An antibody Fv against a plant cystatin domain

The starting design was an antibody Fv that sat against a cystatin domain from Pentapetalae, mainly through its light chain. All the binding judgments here rest on predicted interfaces, so structures and outcomes alike were computed, not measured.

Target sequence: MLCDGICGIPGGWQPITNLKDPHVVEIAEFAVTQHNKVAKENLKFESVIKGETQVVAGMNYKLVLAAKDGEAENNYEAVVWEKAWLGYRNLTSFKIVHS

Starting design: VH: EVQLQQSGPELVKPGASVKMSCKASGYDFDEDLMHWVKQKPGQGLEWIGYIYRKDDSIKYNEKFKGKATLTSDKSSSTAYMELSSLTSEDSAVYYCARYGPNPYWGQGTLVTVSA VL: DIVMTQSPATLSVTPGDRVSLSCRASQSTSYYLHWYRQKSHESPRLLIKYSSTLASGIPSRFSGSGSGSDFTLSINSVEPEDVGVYYCQNDFGRTVTFGSGTKLEIK

Binder positions carry H: or L: for the heavy or light chain and are numbered sequentially along each; unprefixed residues belong to the target. L:Y31, L:Y32 and L:Y50 gathered around M59 on the target's strands, and L:Y32 hydrogen-bonded to Y61 and E82. L:S28 bonded to D21, while L:S30 and L:F92 lay against the helical H23. H:D32, H:Y52, H:P101 and L:R94 surrounded W85 and L86.

The first variant changed Y to R at position H:52, which had rested on L86, and S to Q at position L:28, the partner of D21. The pair was predicted to destabilize the complex severely. No reliable pose emerged, so neither edit could be singled out, though glutamine may have been too long to reproduce serine's bond.

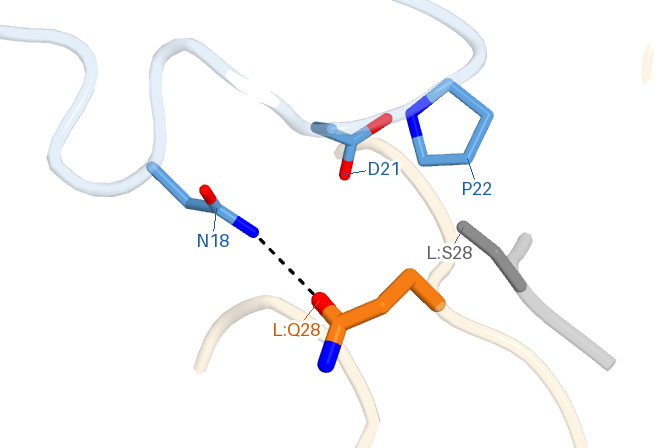
S to Q at position L:28 near D21 and P22, with the old side chain gray, the new one orange and target residues blue. In every panel, a dashed line is a polar contact in that particular model; the description keeps to bonds found in a majority of the models.

Next came Y to F at position H:52 and R to Y at position L:94. Both old residues touched L86, and the arginine also bonded to its backbone. This was expected to hurt badly. The binding geometry was left uncertain; a rigid ring may have been a poor substitute for the flexible arginine.

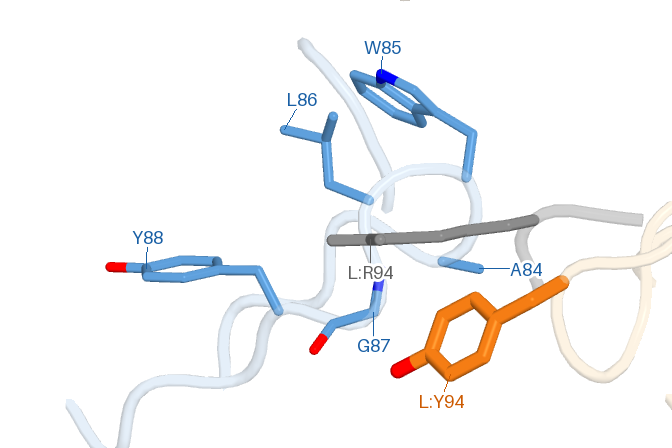
R to Y at position L:94 near W85, L86 and G87, overlaid on the earlier pose.

Another variant combined E to L at position H:31, S to R at position L:30 and Y to L at position L:50. The old residues had respectively grazed L86, leaned on H23, and covered V55, G58 and M59. Strong destabilization was predicted, with no dependable placement of the Fv. Losing the broad ring over the strands was one plausible cause.

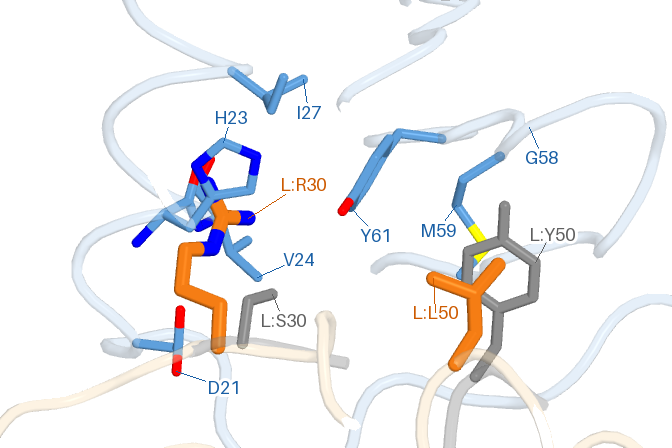
Y to L at position L:50 and S to R at position L:30, overlaid on the earlier pose near D21, H23 and M59.

Y to W at position L:32 replaced the ring that touched M59 and A84 and bonded to Y61 and E82. It came with L to N at position H:33 and G to Q at position L:93, both at the fringe of W85. Together they were expected to hurt greatly. The pose was unresolved, but tryptophan lacks the hydroxyl that probably served those bonds.

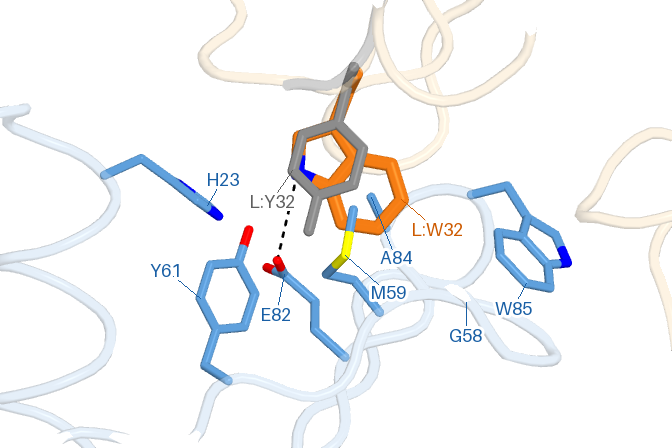
Y to W at position L:32 among M59, Y61, E82 and A84.

Y to A at position L:50 cut back the side chain over V55, G58 and M59, while R to K at position L:94 altered the contact with L86. The variant was predicted to destabilize the complex. Alanine hardly reached V55 and M59, and lysine touched L86 without the backbone bond. A new contact between L:S63 and I6 apparently did not compensate.

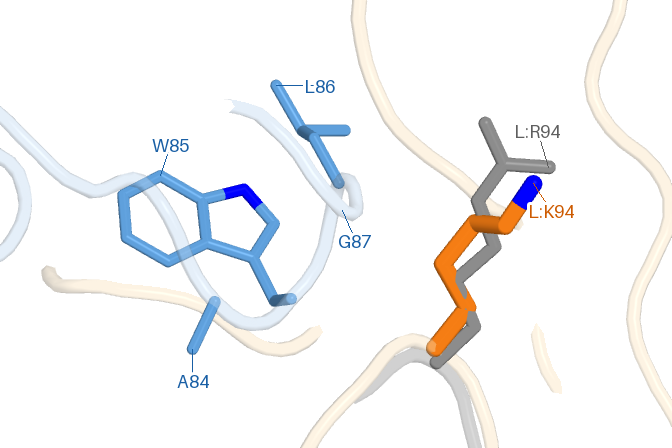
R to K at position L:94 beside W85, L86 and G87.

G to L at position H:100, barely within reach of W85, was paired with Y to R at position L:31, which had lain on T53 and M59. These edits were expected to hurt. Arginine hydrogen-bonded to T53, leucine gained nothing, and H:P101 left A57. A polar bond seemed a poor exchange for aromatic packing.

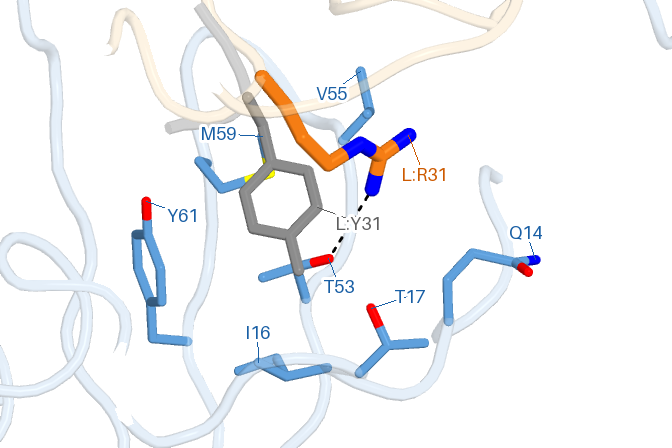
Y to R at position L:31 near T53, M59 and Y61.

Two neighbors of H23 were then edited, S to I at position L:30 and F to Q at position L:92. The result was predicted to stabilize the complex, and both edits were carried forward. Isoleucine packed against D21 as well as H23, and glutamine hydrogen-bonded to H23, although H:Y52 eased away from L86. Histidine offers both a flat face and polar nitrogens, which this pairing may have used well.

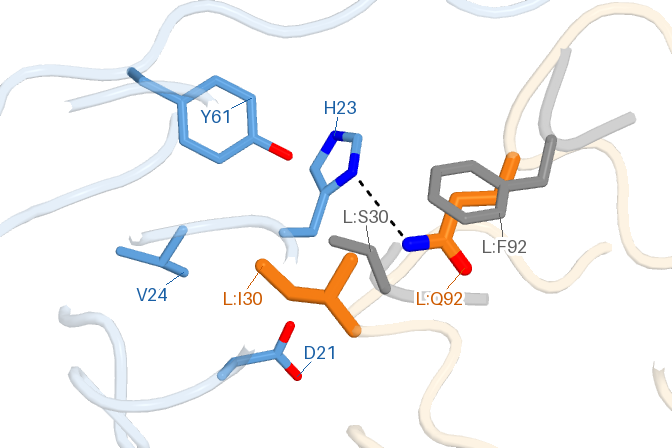
S to I at position L:30 and F to Q at position L:92 around D21 and H23.

On this background, L to D at position H:33 replaced a contact with L86, Y to E at position L:31 replaced one with T53, M59 and the P15 backbone, and Y to F at position L:50 altered the ring over V55, G58 and M59. The set was expected to hurt considerably. The Fv adopted a different pose, with L:E31 salt-bridged to K37, L:F50 on Y88, and H:D33 brushing A57 and W81. Putting acids on largely nonpolar patches may have dislodged it.

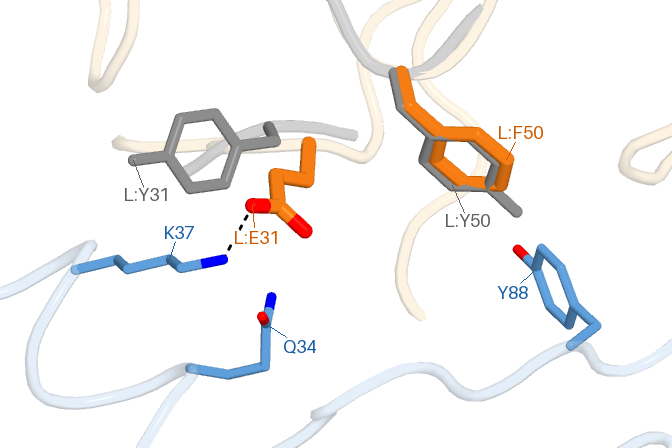
Y to E at position L:31 and Y to F at position L:50 near K37 and Y88, with the two designs superimposed.

T to S at position L:53 and G to T at position L:93 involved glancing contacts, the former with V55 and the latter with A84 and W85. Predicted stability was essentially unchanged, and neither edit was kept. Both new residues stayed just as peripheral.

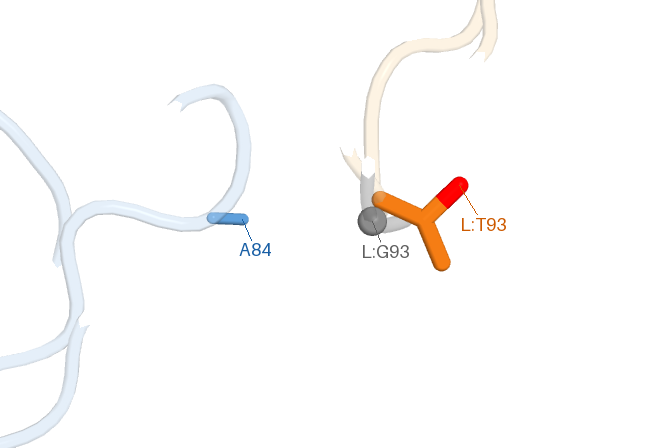
G to T at position L:93 beside A84.

The next variant carried S to K at position L:28, the hydrogen-bond partner of D21, and T to M at position L:53, at the edge of V55. It was predicted to destabilize the complex sharply and gave no trustworthy pose. Placing a positive charge near an aspartate was evidently not enough, perhaps because the longer side chains did not fit.

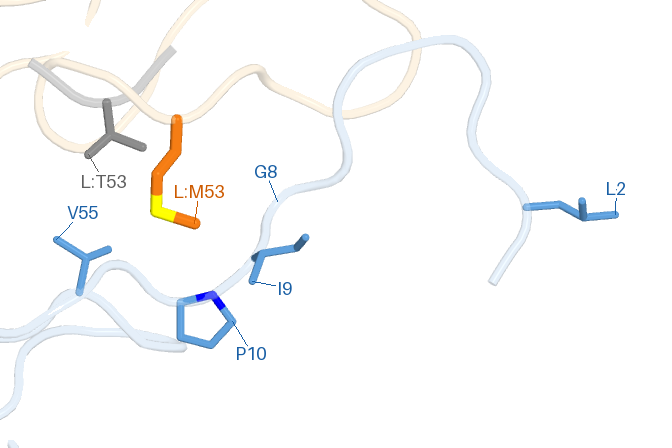
T to M at position L:53 near P10 and V55.

Y to V at position L:50 shrank the cover over V55, G58 and M59, and D to E at position L:91 lengthened a residue skimming A84 and W85. The combination was expected to hurt. Glutamate packed on W85 and bonded to its backbone, but valine missed G58 and the pose shifted. L:Y31 gained D21, H23 and Y61, while L:S28 lost D21 and L:I30 lost H23. The new contacts seemed to cost more than they brought.

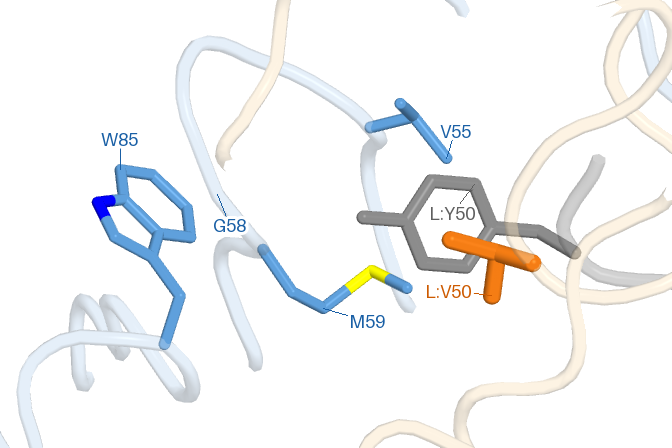
Y to V at position L:50 near V55, G58 and M59.

I to T at position L:30, against D21 and H23, accompanied Y to G at position L:31, against T53, M59 and the P15 backbone. A large loss of stability was predicted. Threonine kept both neighbors, but glycine held no lasting contact and the Fv shifted, making the missing ring the likelier cause.

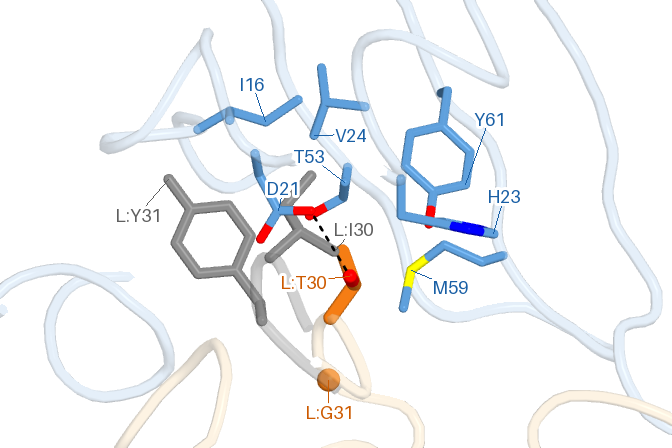
I to T at position L:30 and Y to G at position L:31 near D21, H23, T53 and M59.

Y to D at position H:52, now only brushing L86, was tried with S to L at position L:28, still bonded to D21. This was expected to hurt badly, and no convincing pose was found. Leucine cannot offer a side-chain hydrogen bond, and all three replacements of L:S28 had appeared in strongly disfavored variants, though always with another edit.

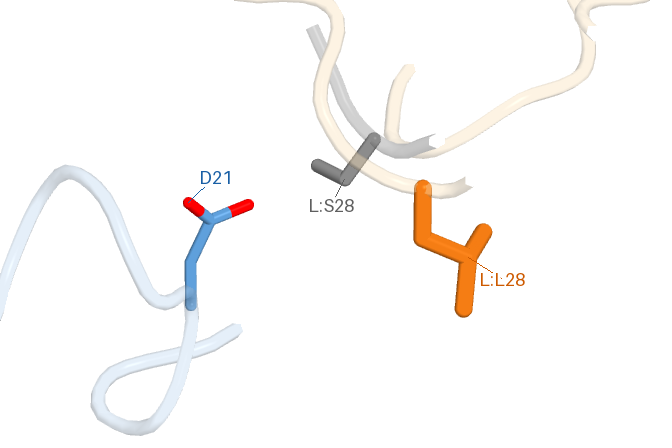
S to L at position L:28 beside D21, overlaid on the earlier pose.

G to T at position L:93, on the margin of A84 and W85, returned alongside R to P at position L:94, which had touched L86 and bonded to its backbone. The pair was predicted to destabilize the complex greatly. Threonine remained marginal, while proline met W85, L86 and G87 without the bond. Because threonine had seemed harmless earlier, proline was the likelier cause, possibly by constraining the loop.

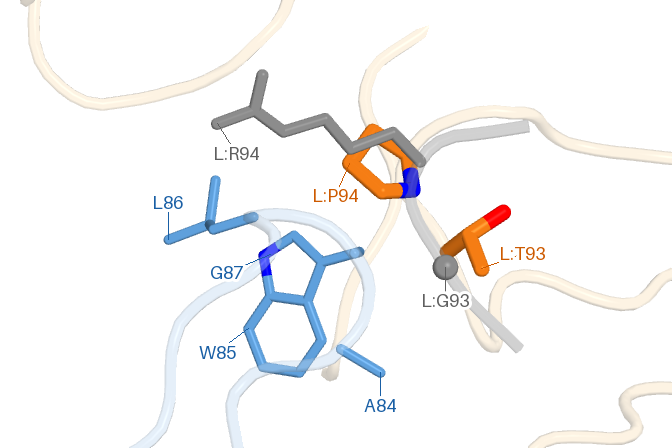
R to P at position L:94 and G to T at position L:93 near A84, W85, L86 and G87.

Y to M at position H:99 and N to D at position H:102 were joined by G to R at position L:93. H:Y99 had grazed W85, H:N102 had no steady partner, and L:G93 had grazed A84 and W85. The variant was expected to help and became the best design so far, with all three edits. Arginine formed a salt bridge with E26; the heavy-chain edits added no contacts, and H:P101 left A57. The charge pair was the most visible explanation, though it was not tested alone.

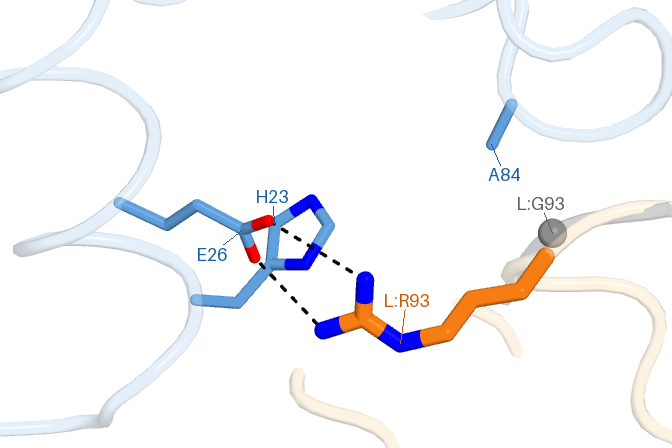
G to R at position L:93 near H23, E26 and A84.

L to I at position H:33, on L86, was combined with Y to F at position L:31, on T53. This was expected neither to help nor to hurt, and was not retained. Isoleucine kept L86, phenylalanine spanned T53, M59 and Y61, and L:D91 settled on W85. However, H:D32 lost its W85 bond, L:I30 left H23 and L:Y32 left M59. The ring at L:31 appeared to matter more than its hydroxyl.

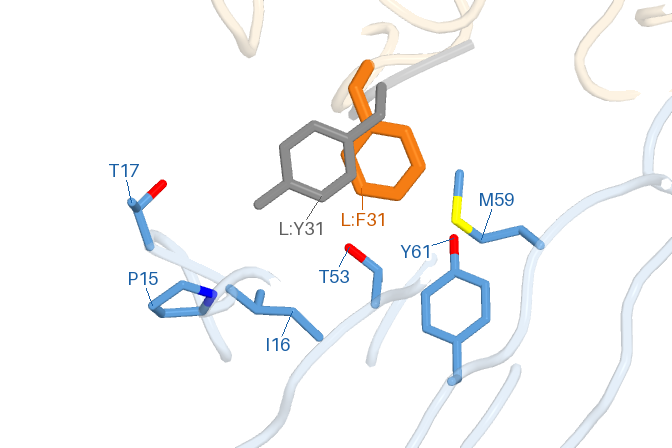
Y to F at position L:31 near T53, M59 and Y61.

Y to G at position H:52 and D to S at position L:91 trimmed residues that scarcely reached L86 and the A84–W85 pair, respectively. The edits were predicted to stabilize the complex, and both were kept. Glycine made no steady contact and serine stayed marginal. H:P101 regained A57, but H:L33 left L86 and L:R94 lost its backbone bond. These contacts did not readily explain the gain; less bulk or less charge near W85 and L86 may have contributed.

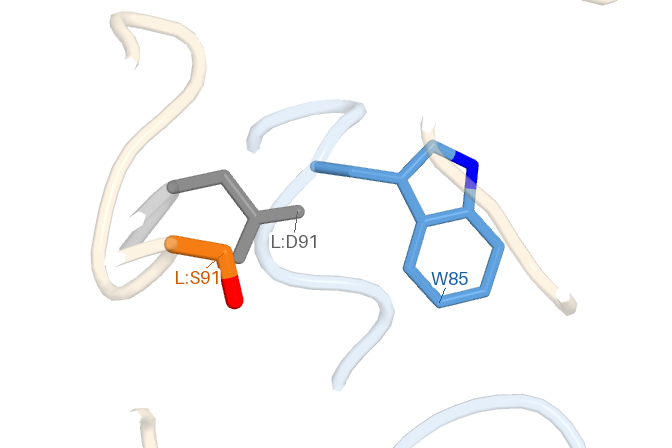
D to S at position L:91 beside W85.

G to S at position H:100, at the edge of W85, was paired with Y to R at position L:50, over V55, G58 and M59. The variant was expected to hurt severely, and its pose could not be established. A charged side chain probably suited this nonpolar patch poorly.

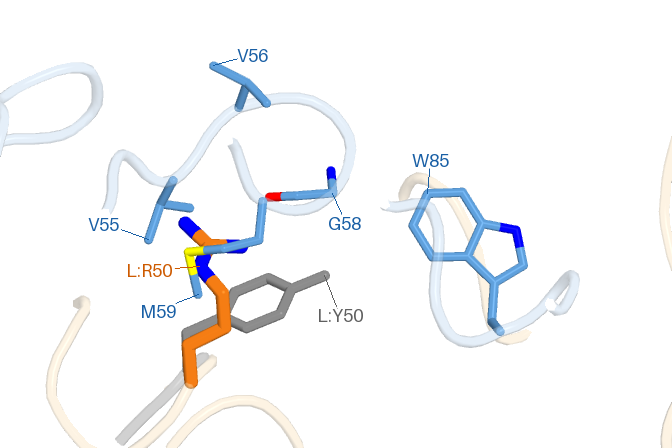
Y to R at position L:50 near V55, G58 and M59, overlaid on the earlier pose.

The best design overall carried H:G52, H:M99, H:D102, L:I30, L:S91, L:Q92 and L:R93. It was predicted to be far more stable in complex than the starting design, with a confidently modelled interface that included hydrogen bonds from L:Y31 and the framework residue L:S67 to T17.

Final design: VH: EVQLQQSGPELVKPGASVKMSCKASGYDFDEDLMHWVKQKPGQGLEWIGYIGRKDDSIKYNEKFKGKATLTSDKSSSTAYMELSSLTSEDSAVYYCARMGPDPYWGQGTLVTVSA VL: DIVMTQSPATLSVTPGDRVSLSCRASQSTIYYLHWYRQKSHESPRLLIKYSSTLASGIPSRFSGSGSGSDFTLSINSVEPEDVGVYYCQNSQRRTVTFGSGTKLEIK

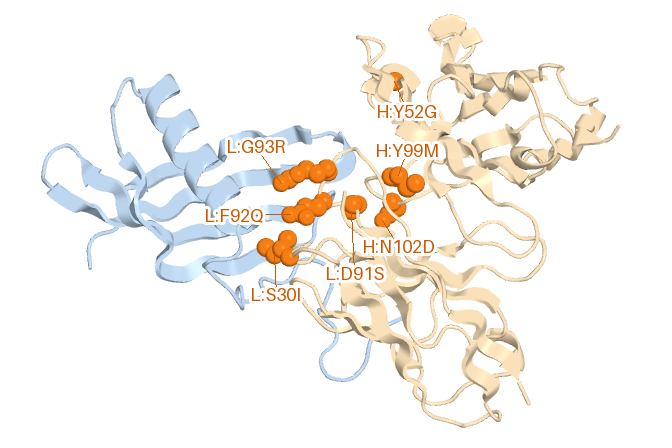
The whole final complex, with the target pale blue, the binder pale orange and side chains that differ from the start as orange spheres.

For this target, the predictions favored an aromatic core on the strands: tyrosine at L:50 over V55, G58 and M59, tyrosine at L:32 bonding to Y61 and E82, and tyrosine or phenylalanine at L:31 on T53. Around the helix they favored serine at L:28 for D21, isoleucine at L:30 and glutamine at L:92 for H23, and arginine at L:93 for E26, despite its proximity to the like-charged R89. Near W85 and L86, they favored keeping H:P101 and L:R94, with small residues at H:52 and L:91. Variants that removed or charged the core rings, enlarged L:S28 or replaced L:R94 were consistently disfavored, although edits always came in groups, so each preference remains an inference.